# Designing a minibinder against a P2X purinoreceptor 7 intracellular domain-containing protein

The target is a P2X purinoreceptor 7 intracellular domain-containing protein from Clupeocephala.

Target sequence: MPTEVENVARRIGETTPPIQCMTLHPGLEPVCLNIYSLQNAMNVYRADYGPLRVRGYEKRCRHLAYRTFVSWCWGYLGRKLCVVIPSCVVQRIRREFPDTAGQYVGSRPPLV

Starting minibinder: SSPDDYSVEDLREELEAYADLGRESERGFEALKAFIRVFGRRPDVREIFEEIIENDDLSPDVVRRFRALL

Modelled complex:
Amino acid sequence: MPTEVENVARRIGETTPPIQCMTLHPGLEPVCLNIYSLQNAMNVYRADYGPLRVRGYEKRCRHLAYRTFVSWCWGYLGRKLCVVIPSCVVQRIRREFPDTAGQYVGSRPPLV
Amino acid sequence: SSPDDYSVEDLREELEAYADLGRESERGFEALKAFIRVFGRRPDVREIFEEIIENDDLSPDVVRRFRALL
């Protein structure tokens, strides 16, 4: 039987061409994994709610990517649809923004 | 095979994002509710959610709404 993960891919296919996994959707990278898109998400967040309390550059990137994915996909699924971020998407986000062992946040530009 | 290969570490980070969305808007709250409906029976997820509720500067109304999901 389809899982919640497979259900997300199928339901977005109802508004776009059908795909098996959201990592194959051409919008995932520009919408959720692009640092300028995440900077915009951070700017909007900060303007509305103040500073993001998540600490760590990579964790901040992942936090913003999770938020952006949810907003991007579930905004079209209706109020009662129960979905979670698919595991393939979670792993793709973690691959893009992996923890840097032994590094301080200052070793990379802060996500403002 | 299931695509649901979720570690507790991954679920913590996701739940933190859902909680932020949930205090911000009704749509965010519905997304958080959906997450808890799927994963809220896991003891580790419940523990993380309790930590979020207790460790944040949430208004009493938000705390009530979040606790009602458990």
């Amino acid at each position: 039987m389809p899982t919640e993960v497979e259900n997300v891919a199928r339901r977005i296919g109802e508004t776009t061409p059908p795909i098996q996994c959201m990592t194959l959707h051409p919008g995932l990278e520009p919408v959720c994994l692009n640092i300028y898109s995440l900077q915009n998400a951070m700017n909007v967040y900060r303007a509305d709610y103040g500073p993001l309390r998540v600490r760590g550059y990579e964790k901040r990137c992942r936090h913003l990517a999770y938020r952006t994915f949810v907003s991007w996909c579930w905004g079209y699924l209706g109020r009662k649809l129960c979905v979670v971020i698919p595991s393939c998407v979670v792993q793709r986000i973690r691959r893009e923004f992996p923890d840097t062992a032994g590094q301080y946040v200052g070793s990379r530009p802060p996500l403002v | 095979s299931s695509p649901d290969d979720y570690s507790v570490e991954d679920l913590r980070e996701e739940l933190e994002a859902y909680a932020d969305l949930g205090r911000e808007s009704e749509r965010g709250f519905e997304a958080l509710k959906a997450f808890i409906r799927v994963f809220g029976r896991r003891p580790d997820v419940r523990e993380i959610f309790e930590e979020i509720i207790e460790n944040d500067d949430l208004s009493p109304d938000v705390v009530r709404r979040f606790r009602a999901l458990l």

All structures and changes in binding described here come from computation, not from experiment.

## 1. A17V

The binder's A17 sits on its first helix, just grazing the target's H63, Y66 and R67. The A17V mutant should bind the target more avidly than the starting design, and it becomes the running best.

Valine nestles against those same residues. Its extra methyl groups probably fill space that alanine leaves open beside the aromatic rings and the arginine's hydrocarbon stem.

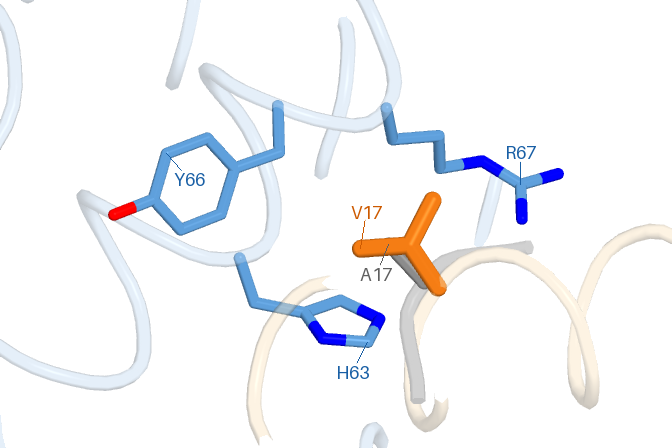
A17V, with the old side chain in gray, the new one in orange, and the target's H63, Y66 and R67 in blue. Dashes in these pictures mark polar contacts in a single prediction; the text counts only contacts that most of the models share.

## 2. E14R

A turn earlier, the binder's E14 rests on the target's I85 and hydrogen-bonds to its backbone. According to the prediction, the E14R variant binds worse than the running best, so it is dropped.

Arginine keeps the backbone bond and leans on the target's V90. Elsewhere, the binder's D10, Y18 and F39 lose their packing against the target's V90, V70 and V84, respectively. A long, charged side chain may unsettle the fit across this hydrophobic patch.

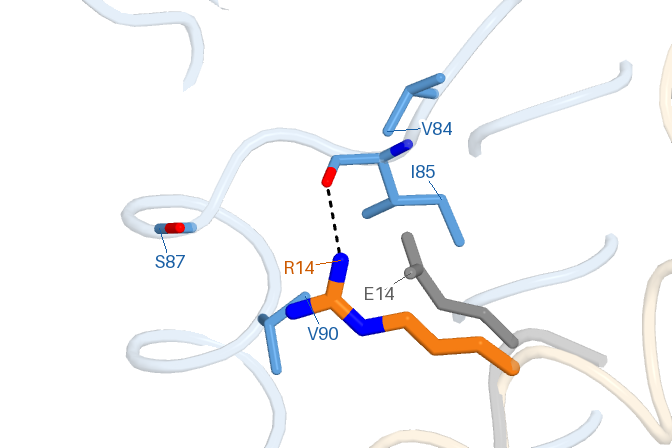
E14R with the target's V84, I85, S87 and V90.

## 3. D20I

D20, on the binder's first helix, hydrogen-bonds to the target's Y45 and H63 and lies against Y45. Relative to the running best, D20I is predicted to weaken the association, and aspartate stays.

Isoleucine only brushes the target's Y45, L52, H63 and R67. It apparently gives up hydrogen bonds without gaining a snug fit, and a new salt bridge from the binder's E16 to the target's K59 does not compensate.

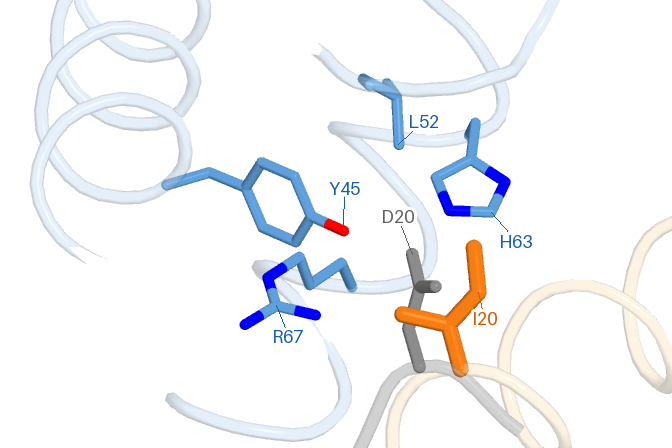
D20I among the target's Y45, L52, H63 and R67.

## 4. R27V and N55Q

On the binder's second helix, R27 lies against the target's W74 and hydrogen-bonds to the backbone of W74 and G78. N55, on its third helix, has no lasting target contact. The R27V and N55Q mutant should bind less avidly than the running best, so neither swap is kept.

V27 touches the target's R79 instead, Q55 skims its R53, and the binder's D10 gains packing against its R94. Losing the hold on W74 is a plausible cause, though the swaps are not tested separately.

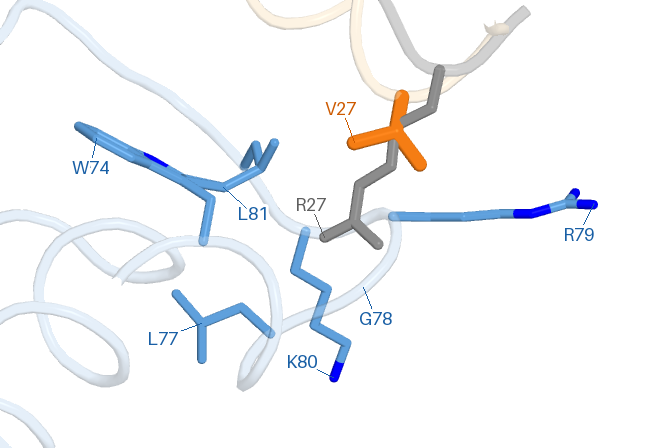
R27V with the target's W74, L77, G78, R79, K80 and L81.

## 5. R27W

This swap puts tryptophan in place of the same binder arginine, which engages the target's W74 and G78. According to the prediction, the R27W variant binds about as well as the running best, which stays unchanged.

The indole spreads across the target's V70, S71, W74 and R79, and the binder's Y6 gains a hydrogen bond to the target's S87 backbone. Broad packing, beyond what a small valine can offer, may make up for arginine's lost hydrogen bonds.

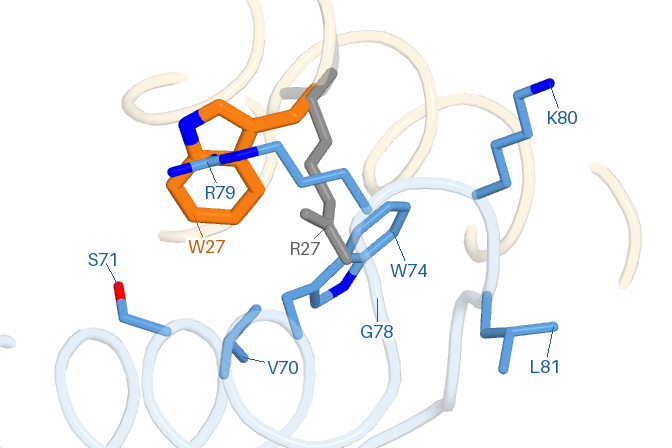
R27W with target residues including V70, S71, W74 and R79.

## 6. N55E

Here the binder's N55, with no regular partner on the target, changes alone. Relative to the running best, N55E is predicted to leave the association essentially unaltered, and it is not adopted.

Glutamate finds no stable partner either. An acid could in principle pair with the target's R53, but this position seems too peripheral for the charge to matter.

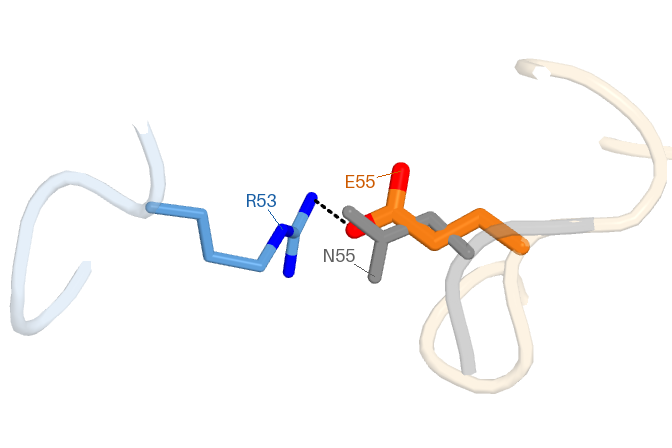
N55E and the target's R53.

## 7. E13K

E13, on the binder's first helix, forms salt bridges with the target's R62 and R94, hydrogen-bonds to Y66, and rests against R62 and Y66. The E13K mutant should bind far less avidly than the running best, and it is discarded.

The prediction cannot place this binder reliably, so its contacts are unknown. The likely problem is charge reversal: lysine would be repelled by the arginines that attract glutamate.

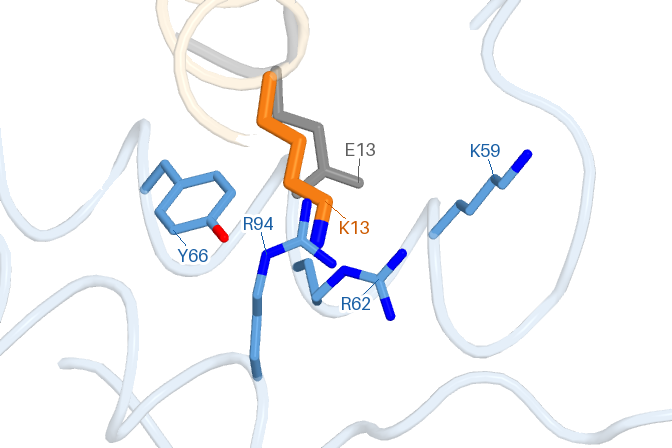
E13K laid onto the earlier design's pose, with the target's K59, R62, Y66 and R94.

## 8. E13G and L21K

Glycine replaces the binder's E13, partner of the target's R62, Y66 and R94. Farther along the helix, lysine replaces L21, which sits against the target's V70 and W74. According to the prediction, this variant binds far worse than the running best, and both swaps are dropped.

No dependable binding arrangement emerges. Glycine removes the acid and can loosen a helix, while lysine brings charge to a hydrophobic contact. Either or both could be responsible.

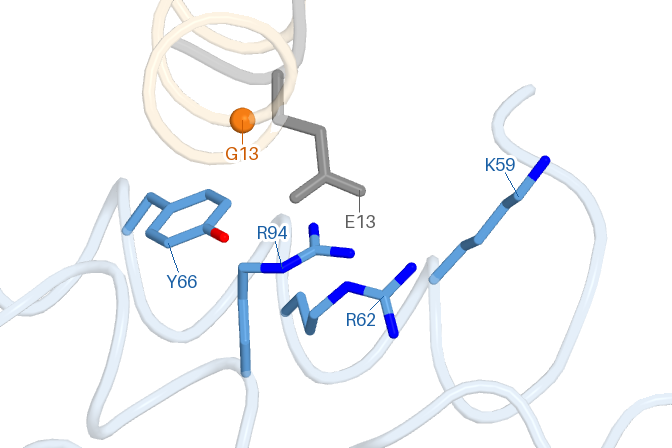
E13G with the target's K59, R62, Y66 and R94.

## 9. E13W

The binder's E13, which bridges the target's R62 and R94, now becomes a large aromatic residue. Relative to the running best, E13W is predicted to weaken the association greatly, so glutamate stays.

Again the binder's placement is uncertain. Tryptophan is neutral, which suggests that avoiding positive charge is not enough. The site probably needs an acid, although the ring's bulk may also interfere.

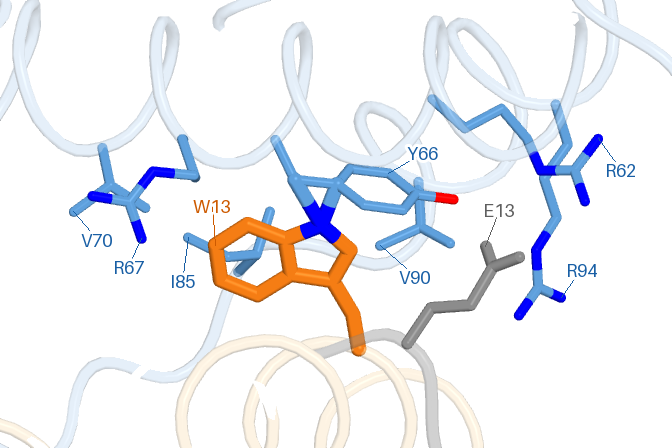
E13W with target residues including R62, Y66, V90 and R94.

## 10. E24D

Late in the binder's first helix, E24 leans on the target's Y49 and forms a salt bridge with R67. The E24D mutant should bind less avidly than the running best, and it is set aside.

Aspartate makes the same contacts, so they do not explain the decline. Being one methylene shorter, it may reach its partners with poorer geometry.

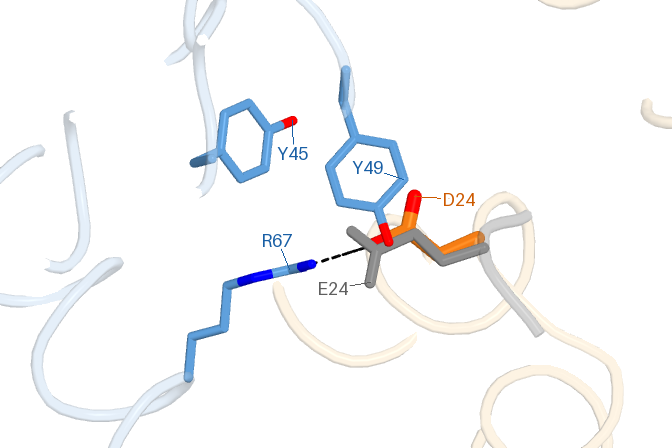
E24D beside the target's Y45, Y49 and R67.

## 11. E24Q

This swap keeps the length of the binder's E24, which reaches the target's Y49 and R67, but removes its charge. According to the prediction, the E24Q variant binds better than the running best. It carries forward alongside A17V.

Glutamine still lies against Y49 and trades the salt bridge for hydrogen bonds to the target's Y45 and R67. An amide can both donate and accept hydrogen bonds and is easier to bury than a carboxylate, which may suit this tyrosine-lined spot.

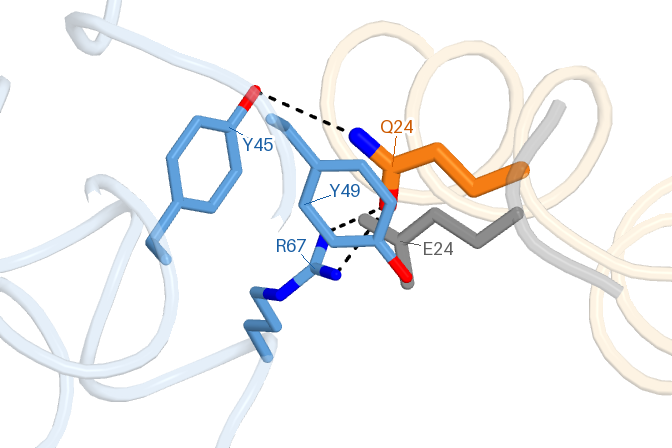
E24Q with the target's Y45, Y49 and R67.

## 12. Q24V

Valine now replaces the binder's new Q24, which contacts the target's Y45, Y49 and R67. Relative to the running best, Q24V sharply weakens the predicted association, so glutamine remains.

Valine retains only the packing against Y49. The binder's D10 also loses its hydrogen bond to the target's Q91, although the binder's Y18 picks up contact with the target's V83. Taken together, the swaps at position 24 suggest that it needs both reach and a polar tip.

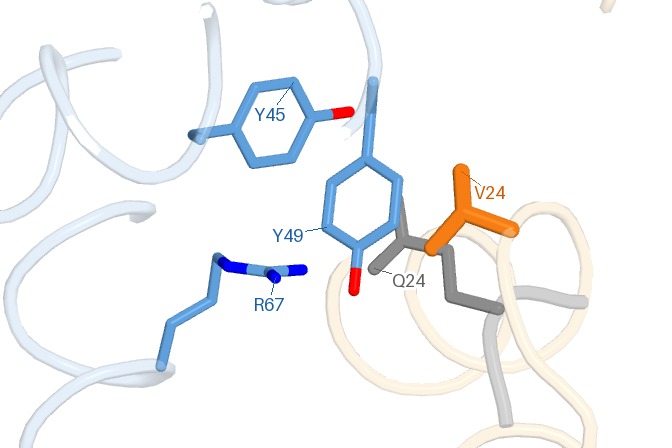
Q24V next to the target's Y45, Y49 and R67.

## 13. E14L and L15A

In the running best, the binder's E14 lies against the target's I85 and V90, while its helix neighbor L15 has no persistent target contact. The E14L and L15A mutant should bind more avidly than the running best, and both swaps are kept.

L14 packs against the target's Y66, I85 and V90, while A15 stays disengaged. The binder's S1 gains a hydrogen bond to the target's S87 backbone, but the binder's E13 and L21 lose packing against the target's Y66 and W74, respectively. Leucine plausibly suits this greasy patch better than an acid does, though a contribution from L15A cannot be excluded.

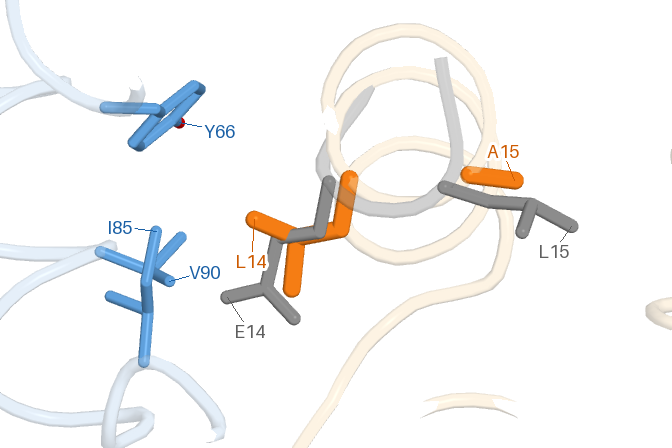
E14L and L15A with the target's Y66, I85 and V90.

## 14. L14Y and A31M

The binder's L14 sits among the target's Y66, I85 and V90, and A31, on the binder's second helix, grazes the target's W74 and C82. According to the prediction, the L14Y and A31M variant binds far worse than the running best, and it is discarded.

Y14 touches I85 and V90 and hydrogen-bonds to the I85 backbone, while M31 meets W74. Despite some added packing elsewhere, the binder's S1, D10 and Y18 lose hydrogen bonds to the target's S87, Q91 and I85, respectively. Either larger side chain might be nudging the binder out of place.

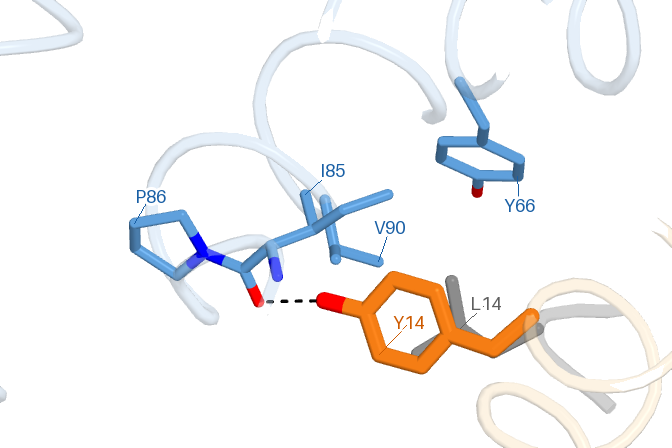
L14Y with the target's Y66, I85, P86 and V90.

## 15. Y6F

In the binder's opening loop, Y6 rests on the target's P86 and S87 and hydrogen-bonds to the backbone of I85 and S87. Relative to the running best, Y6F makes little difference to the predicted association, so tyrosine stays.

Phenylalanine loses those bonds but covers the target's P86, S87 and V90. The binder's E13 also loses its hydrogen bond to the target's Y66. The ring seems to matter more than the hydroxyl, or the added packing offsets the losses.

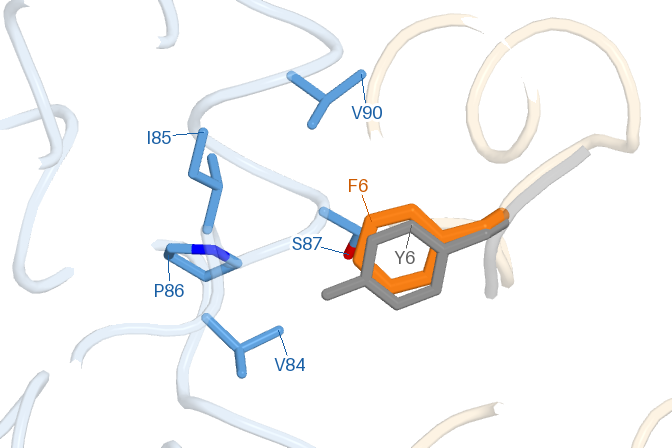
Y6F with the target's V84, I85, P86, S87 and V90.

## 16. D10N and R37Y

D10, on the binder's first helix, touches the target's V90, hydrogen-bonds to Q91 and forms a salt bridge with R94. R37, on the binder's second helix, only skims the target's I12. The D10N and R37Y mutant should bind much as the running best does, and neither swap is adopted.

N10 stays against V90 and hydrogen-bonds to R94, while Y37 finds no lasting partner. The binder's E13 gains packing against the target's R62 and Y66. Charge at position 10 looks dispensable, unless the swaps offset each other.

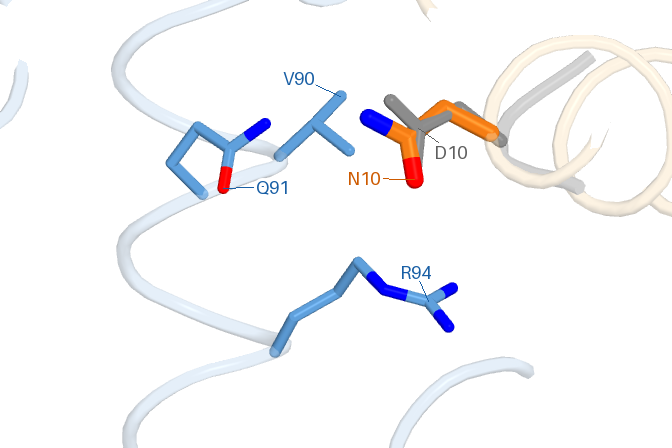
D10N beside the target's V90, Q91 and R94.

## 17. S1T

At the binder's N-terminus, S1 touches the target's P86 and S87 and hydrogen-bonds to the backbone and side chain of S87. According to the prediction, the S1T variant binds about the same as the running best, which is retained.

Threonine keeps only the packing against S87, and the binder's E13 loses its hydrogen bond to the target's Y66. Chain ends are often mobile, so the serine's bonds may be worth little.

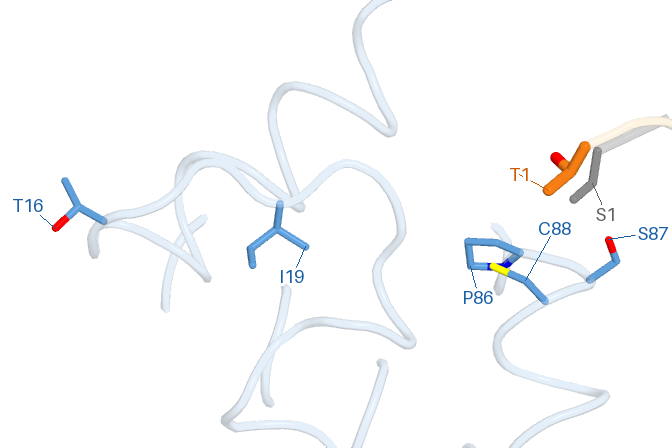
S1T with the target's T16, I19, P86, S87 and C88.

## 18. E13D

The binder's E13 currently pairs with the target's R62 and R94 and hydrogen-bonds to Y66. Relative to the running best, E13D is predicted to leave the association roughly unchanged, and glutamate stays.

Aspartate preserves the salt bridges and packs against Y66 instead of bonding to it, while several other contacts come and go. Set beside the other swaps here, this suggests that negative charge matters more than exact length.

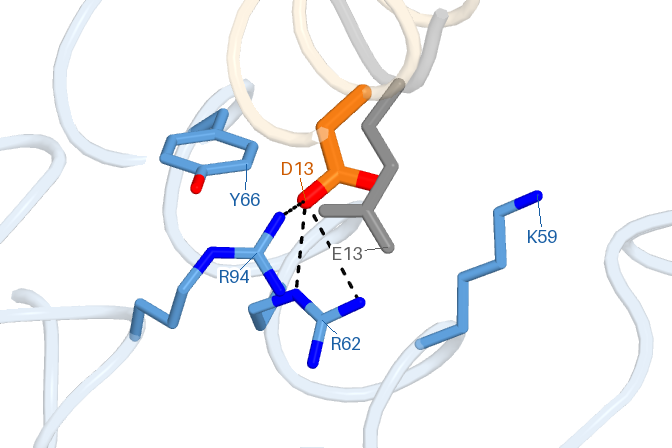
E13D with the target's K59, R62, Y66 and R94.

## What this target wants from a binder

The overall best is variant 13, which carries E14L, L15A, A17V and E24Q. It is predicted to bind far better than the starting design, with a confidently modeled interface.

Final sequence: SSPDDYSVEDLRELAEVYADLGRQSERGFEALKAFIRVFGRRPDVREIFEEIIENDDLSPDVVRRFRALL

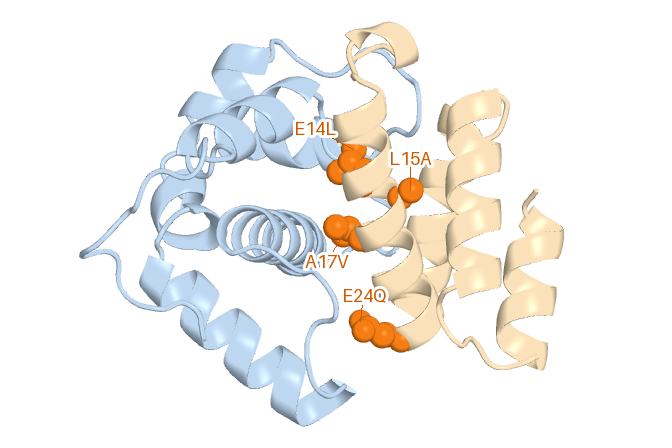
The final complex, with the target in pale blue, the binder in pale orange, and side chains that differ from the start as orange spheres.

The predictions favor a binder whose first helix carries most of the interface. Position 13 wants an acid, glutamate or aspartate, facing the target's R62 and R94. Position 20 favors aspartate for hydrogen bonding to the target's Y45 and H63. Position 24 does best with glutamine, long and polar enough to engage the target's Y45, Y49 and R67.

Between these polar anchors, the predictions favor modest hydrophobic side chains: valine at 17 against the target's H63, Y66 and R67 and, judging only from paired swaps, leucines at 14 and 21. Toward the edges, tyrosine or phenylalanine serves at binder position 6, and arginine or tryptophan at 27 reaches the target's W74. Binder positions 1, 10, 37 and 55 appear more forgiving.

The predictions argue against removing the acid at 13, putting branched hydrophobic residues at 20 or 24, shortening 24, or placing arginine at 14. Paired swaps also urge caution with lysine at 21, valine at 27, and added bulk at 14 and 31.